Nanobody variants against an NtrC family response regulator

One aspartate stands out on the target, a DNA-binding NtrC family response regulator: it lies on a helix beside a hydrophobic patch, and two lysines and a valine of the starting nanobody converge on it. All structures and binding effects described here are predicted by computation, and none is measured in a laboratory.

Target sequence: MLIGSARLSRTDENAITMSYNFQGKQILVLEDDALLAMDMEDFLSDLGVNVVGPVSHIGAALEKINATDLDGAVIDLNLRGELSFPVIEELKAANIPFVICSGYAEIPGVRAQLDGLTVVSKPCDFDNLSHVLANEFLLTN

Starting nanobody: QLQLVESGGGLVQAGGSMRLSCAASRNDGISYQGWHRQAPGKQRELVAKIVGVIPFTADSVKGRFTISRDNTKNTVYLQMNSLKVEDTAVYYCAAKLIRESPIYWGQGTQVTVSS

Co-folded model of the target and the binder:
């Protein structure tokens, strides 16, 4: 286990999540719906994250991954019918942790491709999302 | 509209404890809830906030104050321990709604710490 992204200097076991520090983390947001992108940016900024993007399409996301030292990404799976797997594969290759947002089971044939990945259902519950982001971006390598 | 109802303030001796409560009038669409304070002659400052389930506490009160939330009542609490005279201030509950810029404020509750 690692604490590389989180400082635990004064915590006990029950307070570990209280010490999570998102401040200054570089997090890419890929979301093609402008209102949802704005919601995500506001939420992440309130956590102290430096949002990269938001970007709305695969090409722009790939450019950011290549140009920026990212600490993580929040990736919409379905970009108006275009699936974001090229971005997912690039994040895997770069060892950048990520969370996939999915609107529902509208893409049931891709379940095997999502196996082992962290998926959050849309509309995103911010309580659940903050928990998932902490676990994915701050507690794992 | 969002309304915030504060309770729990008052007079306490230095070294004592006090808990503030803030109930929001709705339980959806809130992106953050928290506590600010304003001491006489000073600007209002953040004391603690919760974003999602992640709490934040200002360095000036870290280790002494704890923010928590009741998941069922849309209520946040500020537990204040080891109170100091310099913690004397009006404490304001604050909240933001998703997609809205303005912070909503409660009426404020006086906390007075006597030596």
């Amino acid at each position: 286990m690692l604490i590389g992204s989180a400082r635990l200097s004064r915590t006990d076991e029950n307070a570990i999540t209280m010490s999570y520090n998102f401040q200054g983390k570089q997090i890419l947001v890929l979301e093609d719906d402008a209102l949802l992108a704005m919601d995500m940016e506001d939420f992440l900024s309130d956590l102290g994250v430096n949002v990269v993007g938001p970007v709305s399409h695969i090409g722009a996301a790939l450019e950011k991954i290549n140009a920026t030292d990212l600490d993580g990404a929040v990736i919409d799976l379905n970009l108006r019918g275009e699936l974001s797997f090229p971005v997912i594969e690039e994040l895997k290759a770069a060892n950048i942790p990520f969370v996939i947002c999915s609107g529902y089971a509208e893409i049931p044939g891709v379940r095997a491709q999502l196996d082992g990945l962290t998926v959050v259902s849309k509309p995103c519950d911010f309580d659940n999302l903050s928990h998932v982001l902490a676990n994915e971006f701050l507690l794992t390598n | 509209q969002l309304q915030l109802v504060e309770s729990g303030g008052g007079l306490v001796q230095a070294g004592g404890s006090m808990r503030l409560s803030c109930a929001a009038s709705r339980n959806d669409g809130i992106s953050y809830q928290g506590w600010h304070r304003q001491a006489p002659g000073k600007q209002r400052e953040l004391v603690a906030k919760i974003v999602g389930v992640i709490p934040f506490t200002a360095d000036s009160v870290k280790g002494r104050f704890t923010i928590s939330r009741d998941n069922t009542k849309n209520t946040v609490y500020l537990q204040m321990n080891s109170l100091k005279v310099e913690d004397t201030a009006v404490y304001y509950c604050a909240a933001k709604l998703i997609r809205e810029s303005p912070i909503y404020w409660g009426q404020g509750t006086q906390v007075t710490v006597s030596s």

Numbering runs sequentially along each chain and follows no antibody scheme. The aspartate is target D46, and the patch includes F22, F43 and L47. The binder's CDR2 covers that patch, while its CDR3 reaches target L35, D39 and F126. Each mutant is made from, and compared with, the best design so far, called the incumbent.

1. Is predicted binding to the target diminished in the I54M mutant? Yes, it is. In CDR2, I54 rests against target F22, L47 and S130, whereas the methionine mutant cannot be placed reliably. A compact, branched side chain may suit this hollow better than a long, flexible one.

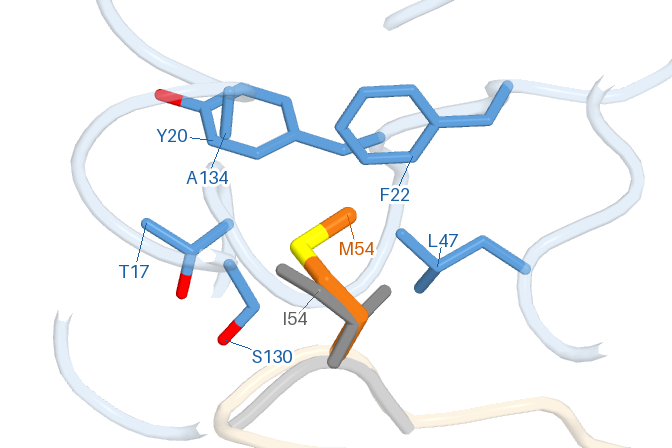
I54M is overlaid on the incumbent's pose near target F22, L47 and S130, with the old side chain gray, the new one orange and target residues blue. Each close-up shows one of several predicted models, with close polar atoms joined by dashes; the text counts only contacts that most of the models share.

2. What happens to binding when the nanobody carries S31M? It probably improves. S31 in CDR1 only grazes target D46 and F126, but methionine settles against target D42, F43 and F126, and binder Y32 gains contact with target D46. The longer, nonpolar side chain seems to fill space beside two aromatic rings that serine leaves open. This mutant becomes the incumbent.

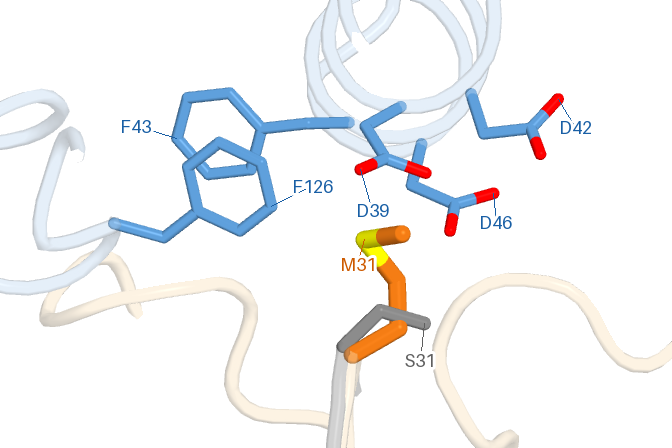
S31M is shown with target D39, D42, F43, D46 and F126.

3. In which direction does F56H push predicted binding? Sharply downward. F56 in CDR2 leans on target L47, and with histidine there is no dependable model of the complex. A polar ring may be a poor neighbor for the leucine.

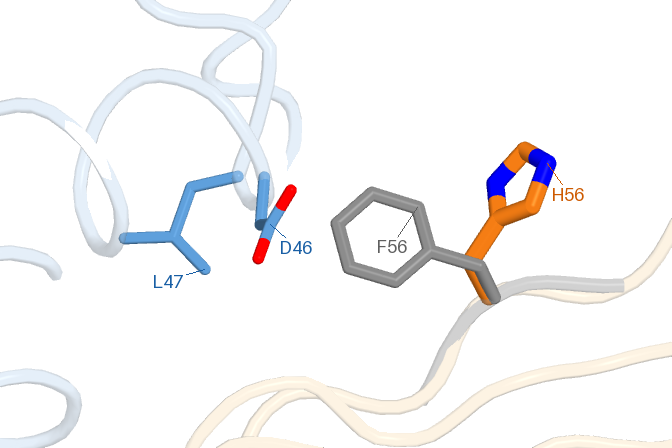
F56H is overlaid on the incumbent's pose beside target D46 and L47.

4. Does the Y32W mutant show diminished binding in the model? No, binding is predicted to be greatly enhanced. Tyrosine and tryptophan at this CDR1 position both lie against target D46. The broader indole may cover it more fully, though the unchanged contact does not explain so large a gain. The new incumbent carries S31M and Y32W.

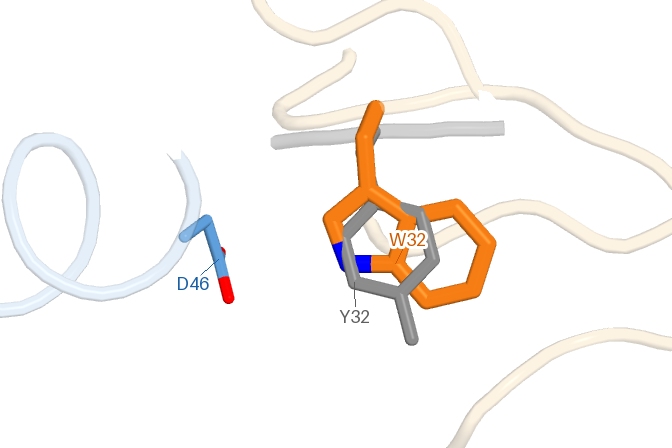
Y32W is shown beside target D46.

5. How does binding fare with R99L? It probably deteriorates badly. R99 in CDR3 lies along target L35 and D39 and forms a salt bridge with the latter. Leucine touches both and makes a backbone hydrogen bond to D39, but has no charge to offer. Binder M31 gains contact with target D39, and at target D46 a hydrogen bond from W32 and a salt bridge from K49 replace the bridge from K96. These gains apparently cannot repay the lost charge pairs.

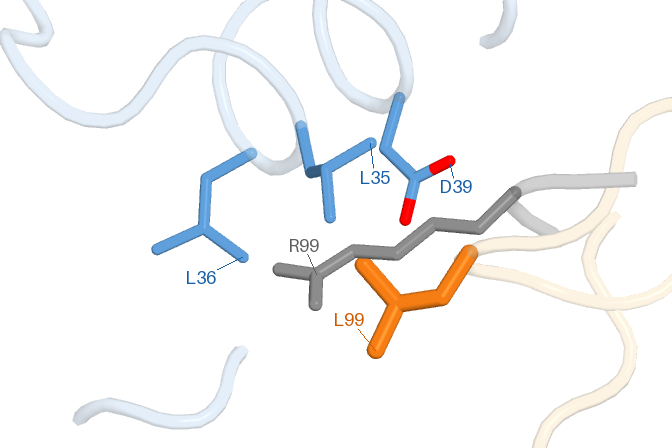
R99L is shown with target L35, L36 and D39.

6. Which way does A58V move computed binding? Nowhere much; it stays about level. Neither side chain at this CDR2 position has a lasting contact with the target. Binder F56 loses its contact with target L47 at no evident cost, which suggests that this contact matters little. The incumbent keeps A58.

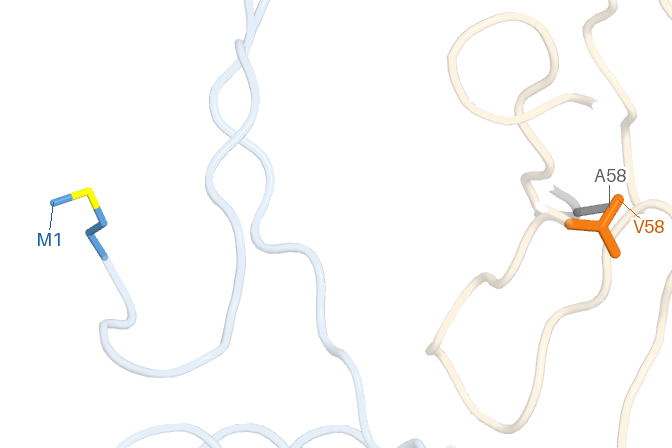
A58V is shown with target M1.

7. Is binding expected to weaken in the G52K mutant? Yes, severely. G52 in CDR2 brushes target F43, F126, D127 and S130, and the lysine mutant finds no convincing position on the target. Although D127 offers an opposite charge, there is probably too little room for a side chain.

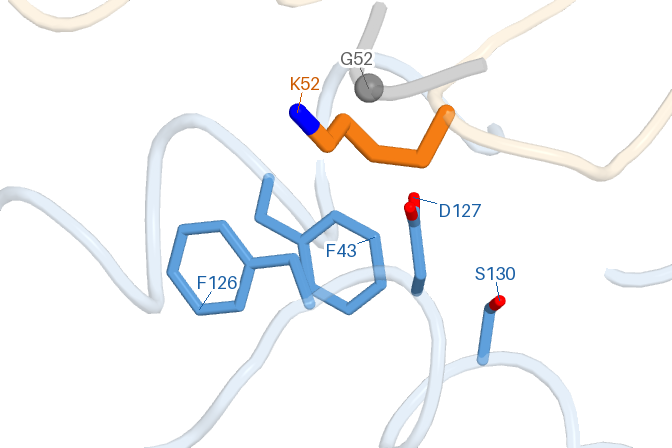
G52K is shown among target F43, F126, D127 and S130.

8. What becomes of binding when the binder carries I54F? It probably deteriorates a great deal. In the incumbent, I54 meets target Y20, F22, L47 and S130. Phenylalanine keeps these partners and adds target A134, but the salt bridge from binder K96 to target D46 disappears. The larger ring may shift the binder enough to disturb the interface elsewhere, so touching more residues need not mean fitting better.

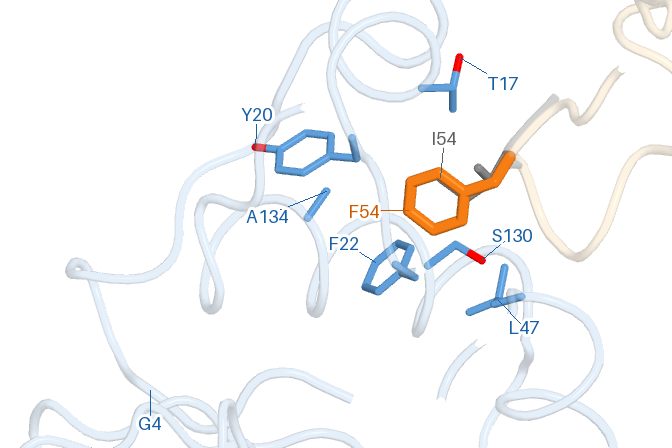
I54F is shown with target Y20, F22, L47, S130 and A134.

9. In which direction does V51S send modelled binding? Steeply downward. V51 in CDR2 nestles among target F43, D46 and L47 at the center of the site, and the serine mutant yields no trustworthy arrangement. A small hydroxyl side chain presumably cannot supply the nonpolar surface that valine presents to the patch.

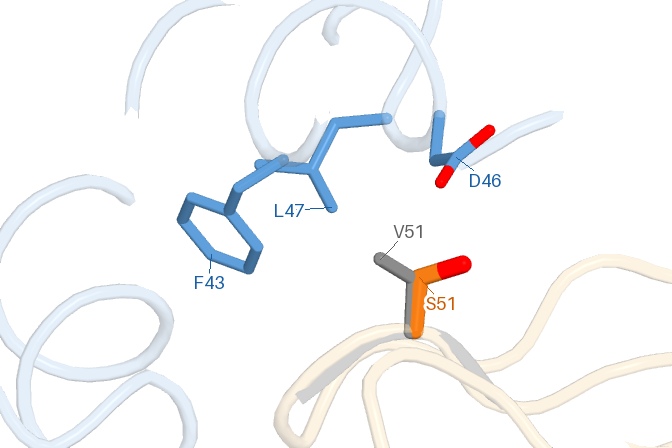
V51S is overlaid on the incumbent's pose near target F43, D46 and L47.

10. Is predicted binding reduced in the G52L mutant? Yes, greatly. Glycine's light touch on target F43, F126, D127 and S130 gives way to an uncertain placement. Leucine would ordinarily suit two phenylalanines, so its failure alongside lysine points to size more than charge.

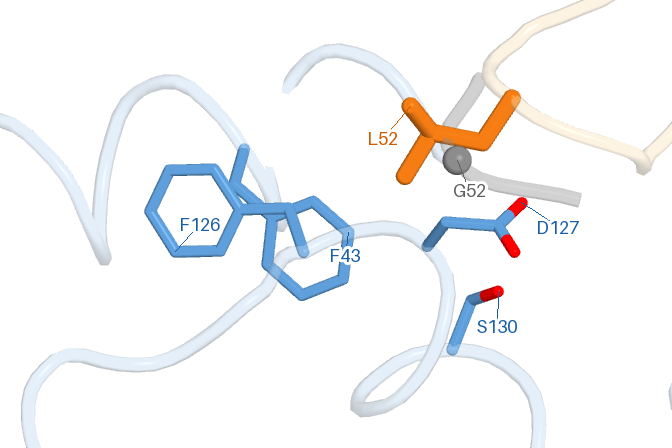
G52L is shown among target F43, F126, D127 and S130.

11. What does R99F do to binding? It probably makes it much worse. Phenylalanine keeps arginine's contacts with target L35 and D39, adds L36 and makes a backbone hydrogen bond to D39, but the salt bridge is gone. Binder M31 also reaches target D39, K49 pairs with target D46, and K96 switches from that aspartate to target D42. Extra hydrophobic contact appears to be no substitute for the original charge pairing.

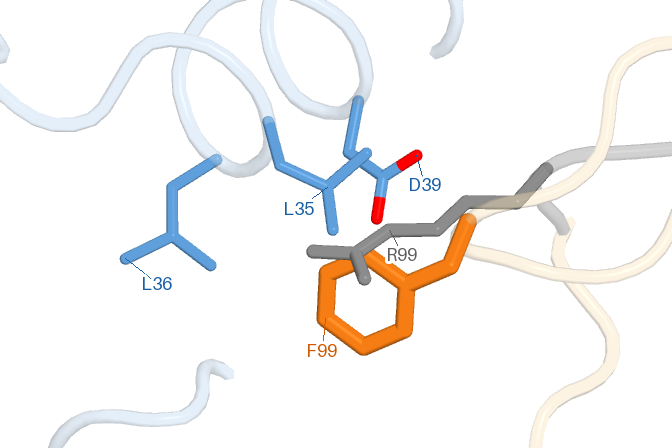
R99F is shown with target L35, L36 and D39.

12. Where does R99K take predicted binding? Far downward. Lysine preserves the positive charge, yet loses both the salt bridge to target D39 and the packing against L35 and D39, leaving just a backbone hydrogen bond to the aspartate. Again binder K49 pairs with target D46 while K96 moves to target D42. The position seems to need the reach and flat guanidinium group of arginine as well as its charge.

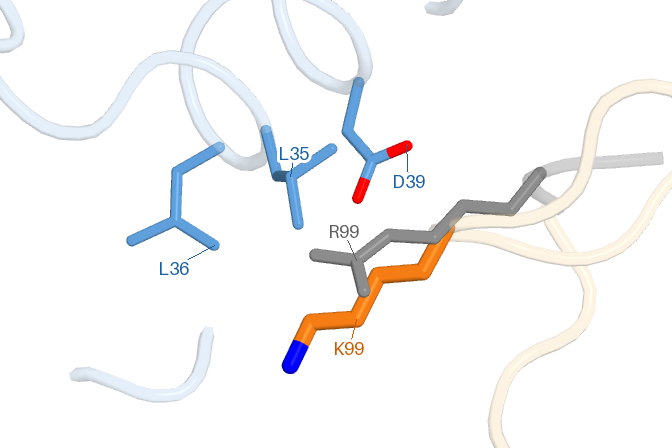
R99K is shown with target L35, L36 and D39.

13. Is computed binding diminished in the V51H mutant? Yes, by a wide margin. Valine fits against target F43, D46 and L47, while histidine leaves the binding geometry unresolved. It is both bulkier and more polar, and together with the serine result this suggests a snug, nonpolar space.

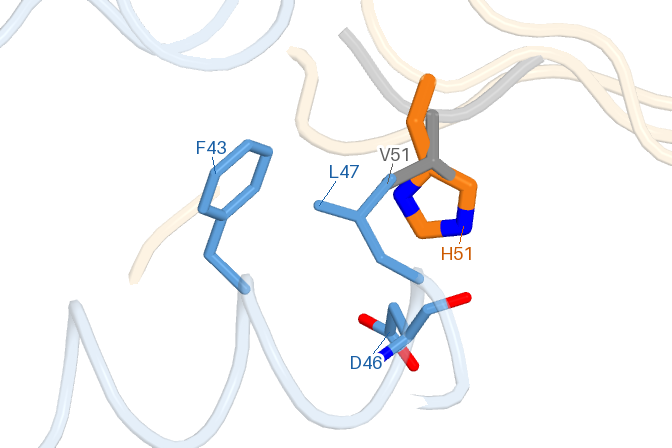
V51H is overlaid on the incumbent's pose near target F43, D46 and L47.

14. What happens to binding with G52W? It probably falls off sharply. The largest side chain goes where glycine skims target F43, F126, D127 and S130, and no reliable complex emerges. As with lysine and leucine, the likely cause is crowding, or a loop shape that depends on glycine's backbone freedom.

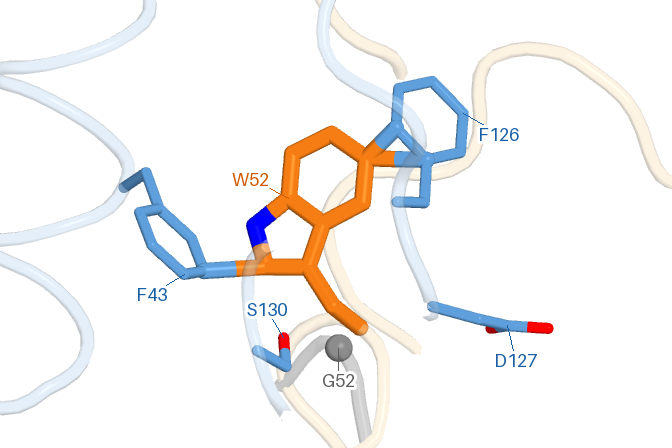
G52W is shown among target F43, F126, D127 and S130.

15. Which way is V53Y expected to push binding? Downward. V53 in CDR2 sits against target D127, S130 and H131, with a backbone hydrogen bond to S130. Tyrosine retains that bond and the other two partners but no longer packs against S130. The shorter valine may lie closer to this helix than a ring can.

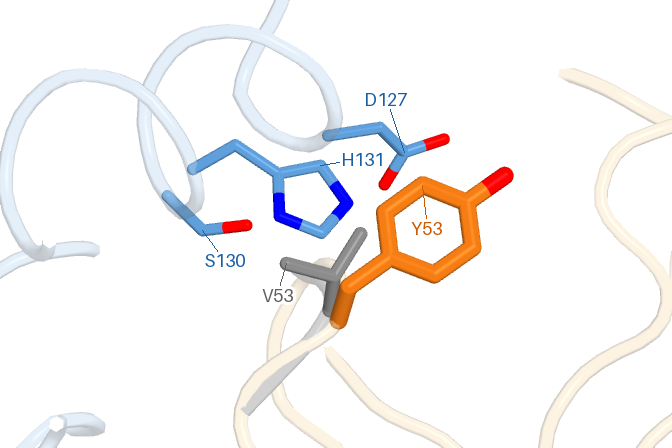
V53Y is shown with target D127, S130 and H131.

16. Does the I98M mutant lose predicted binding strength? Yes, it does. I98 in CDR3 contacts target F126, and methionine keeps that contact while adding target D39. The contacts do not account for the decline, though holding a more flexible side chain still may carry a cost.

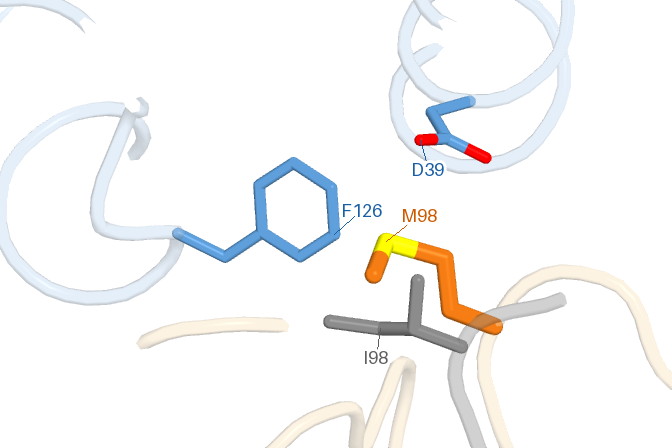
I98M is shown with target D39 and F126.

17. How does binding respond when the binder carries F56V? It probably improves. Valine gives up the ring's contact with target L47 and only grazes target D46, while binder K49 gains a salt bridge to D46 and K96 keeps its own. A smaller side chain that, unlike histidine, is nonpolar may let both lysines engage the aspartate. This mutant becomes the incumbent.

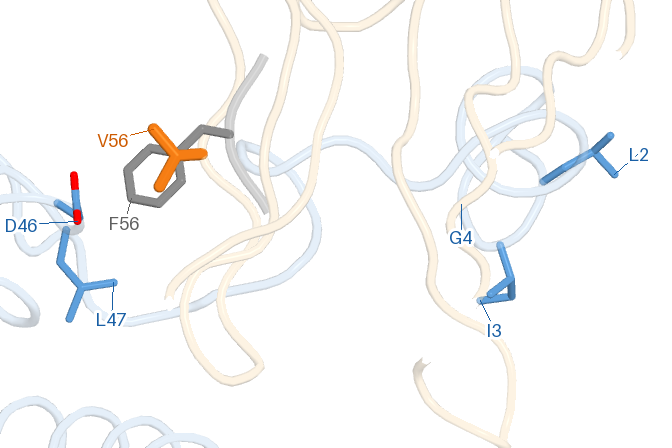
F56V is shown with target L2, I3, G4, D46 and L47.

The best design of the series combines S31M, Y32W and F56V. It is predicted to bind far better than the starting nanobody, and its interface is modelled with confidence.

Final sequence: QLQLVESGGGLVQAGGSMRLSCAASRNDGIMWQGWHRQAPGKQRELVAKIVGVIPVTADSVKGRFTISRDNTKNTVYLQMNSLKVEDTAVYYCAAKLIRESPIYWGQGTQVTVSS

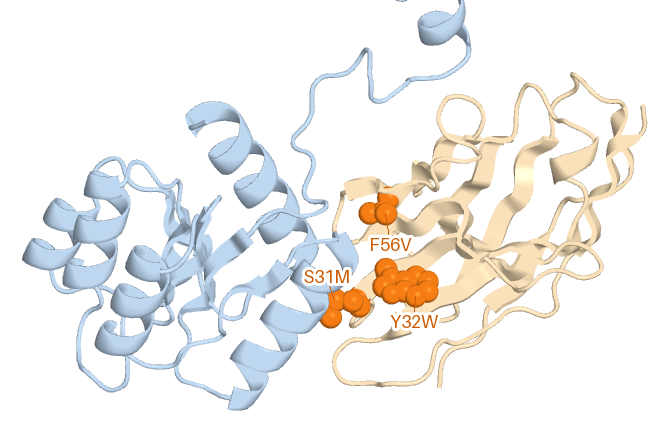
The whole final complex is shown with the target pale blue, the binder pale orange and the side chains of M31, W32 and V56 as orange spheres.

The predictions favor a closely fitted nonpolar center. In CDR2 that means valine at 51 against target F43 and L47, glycine at 52, valine at 53 along target S130, and isoleucine at 54 against target F22 and L47. Methionine at 31 reaches target F43 and F126, and isoleucine at 98 also meets F126. Tryptophan is preferred at 32, over target D46, and a small nonpolar side chain at 56, while alanine and valine serve about equally at 58.

Around that center, the predictions favor positive side chains facing the target's aspartates: binder K49 and K96 at D46, R99 at D39, and framework R69 and K73 at D127. Of these, only R99 is tested by replacement, and even lysine cannot stand in for it. The changes to avoid are adding a large side chain at 52, putting polar residues at 51 or histidine at 56, giving up arginine at 99, and exchanging the branched residues at 53, 54 and 98 for longer or bulkier ones.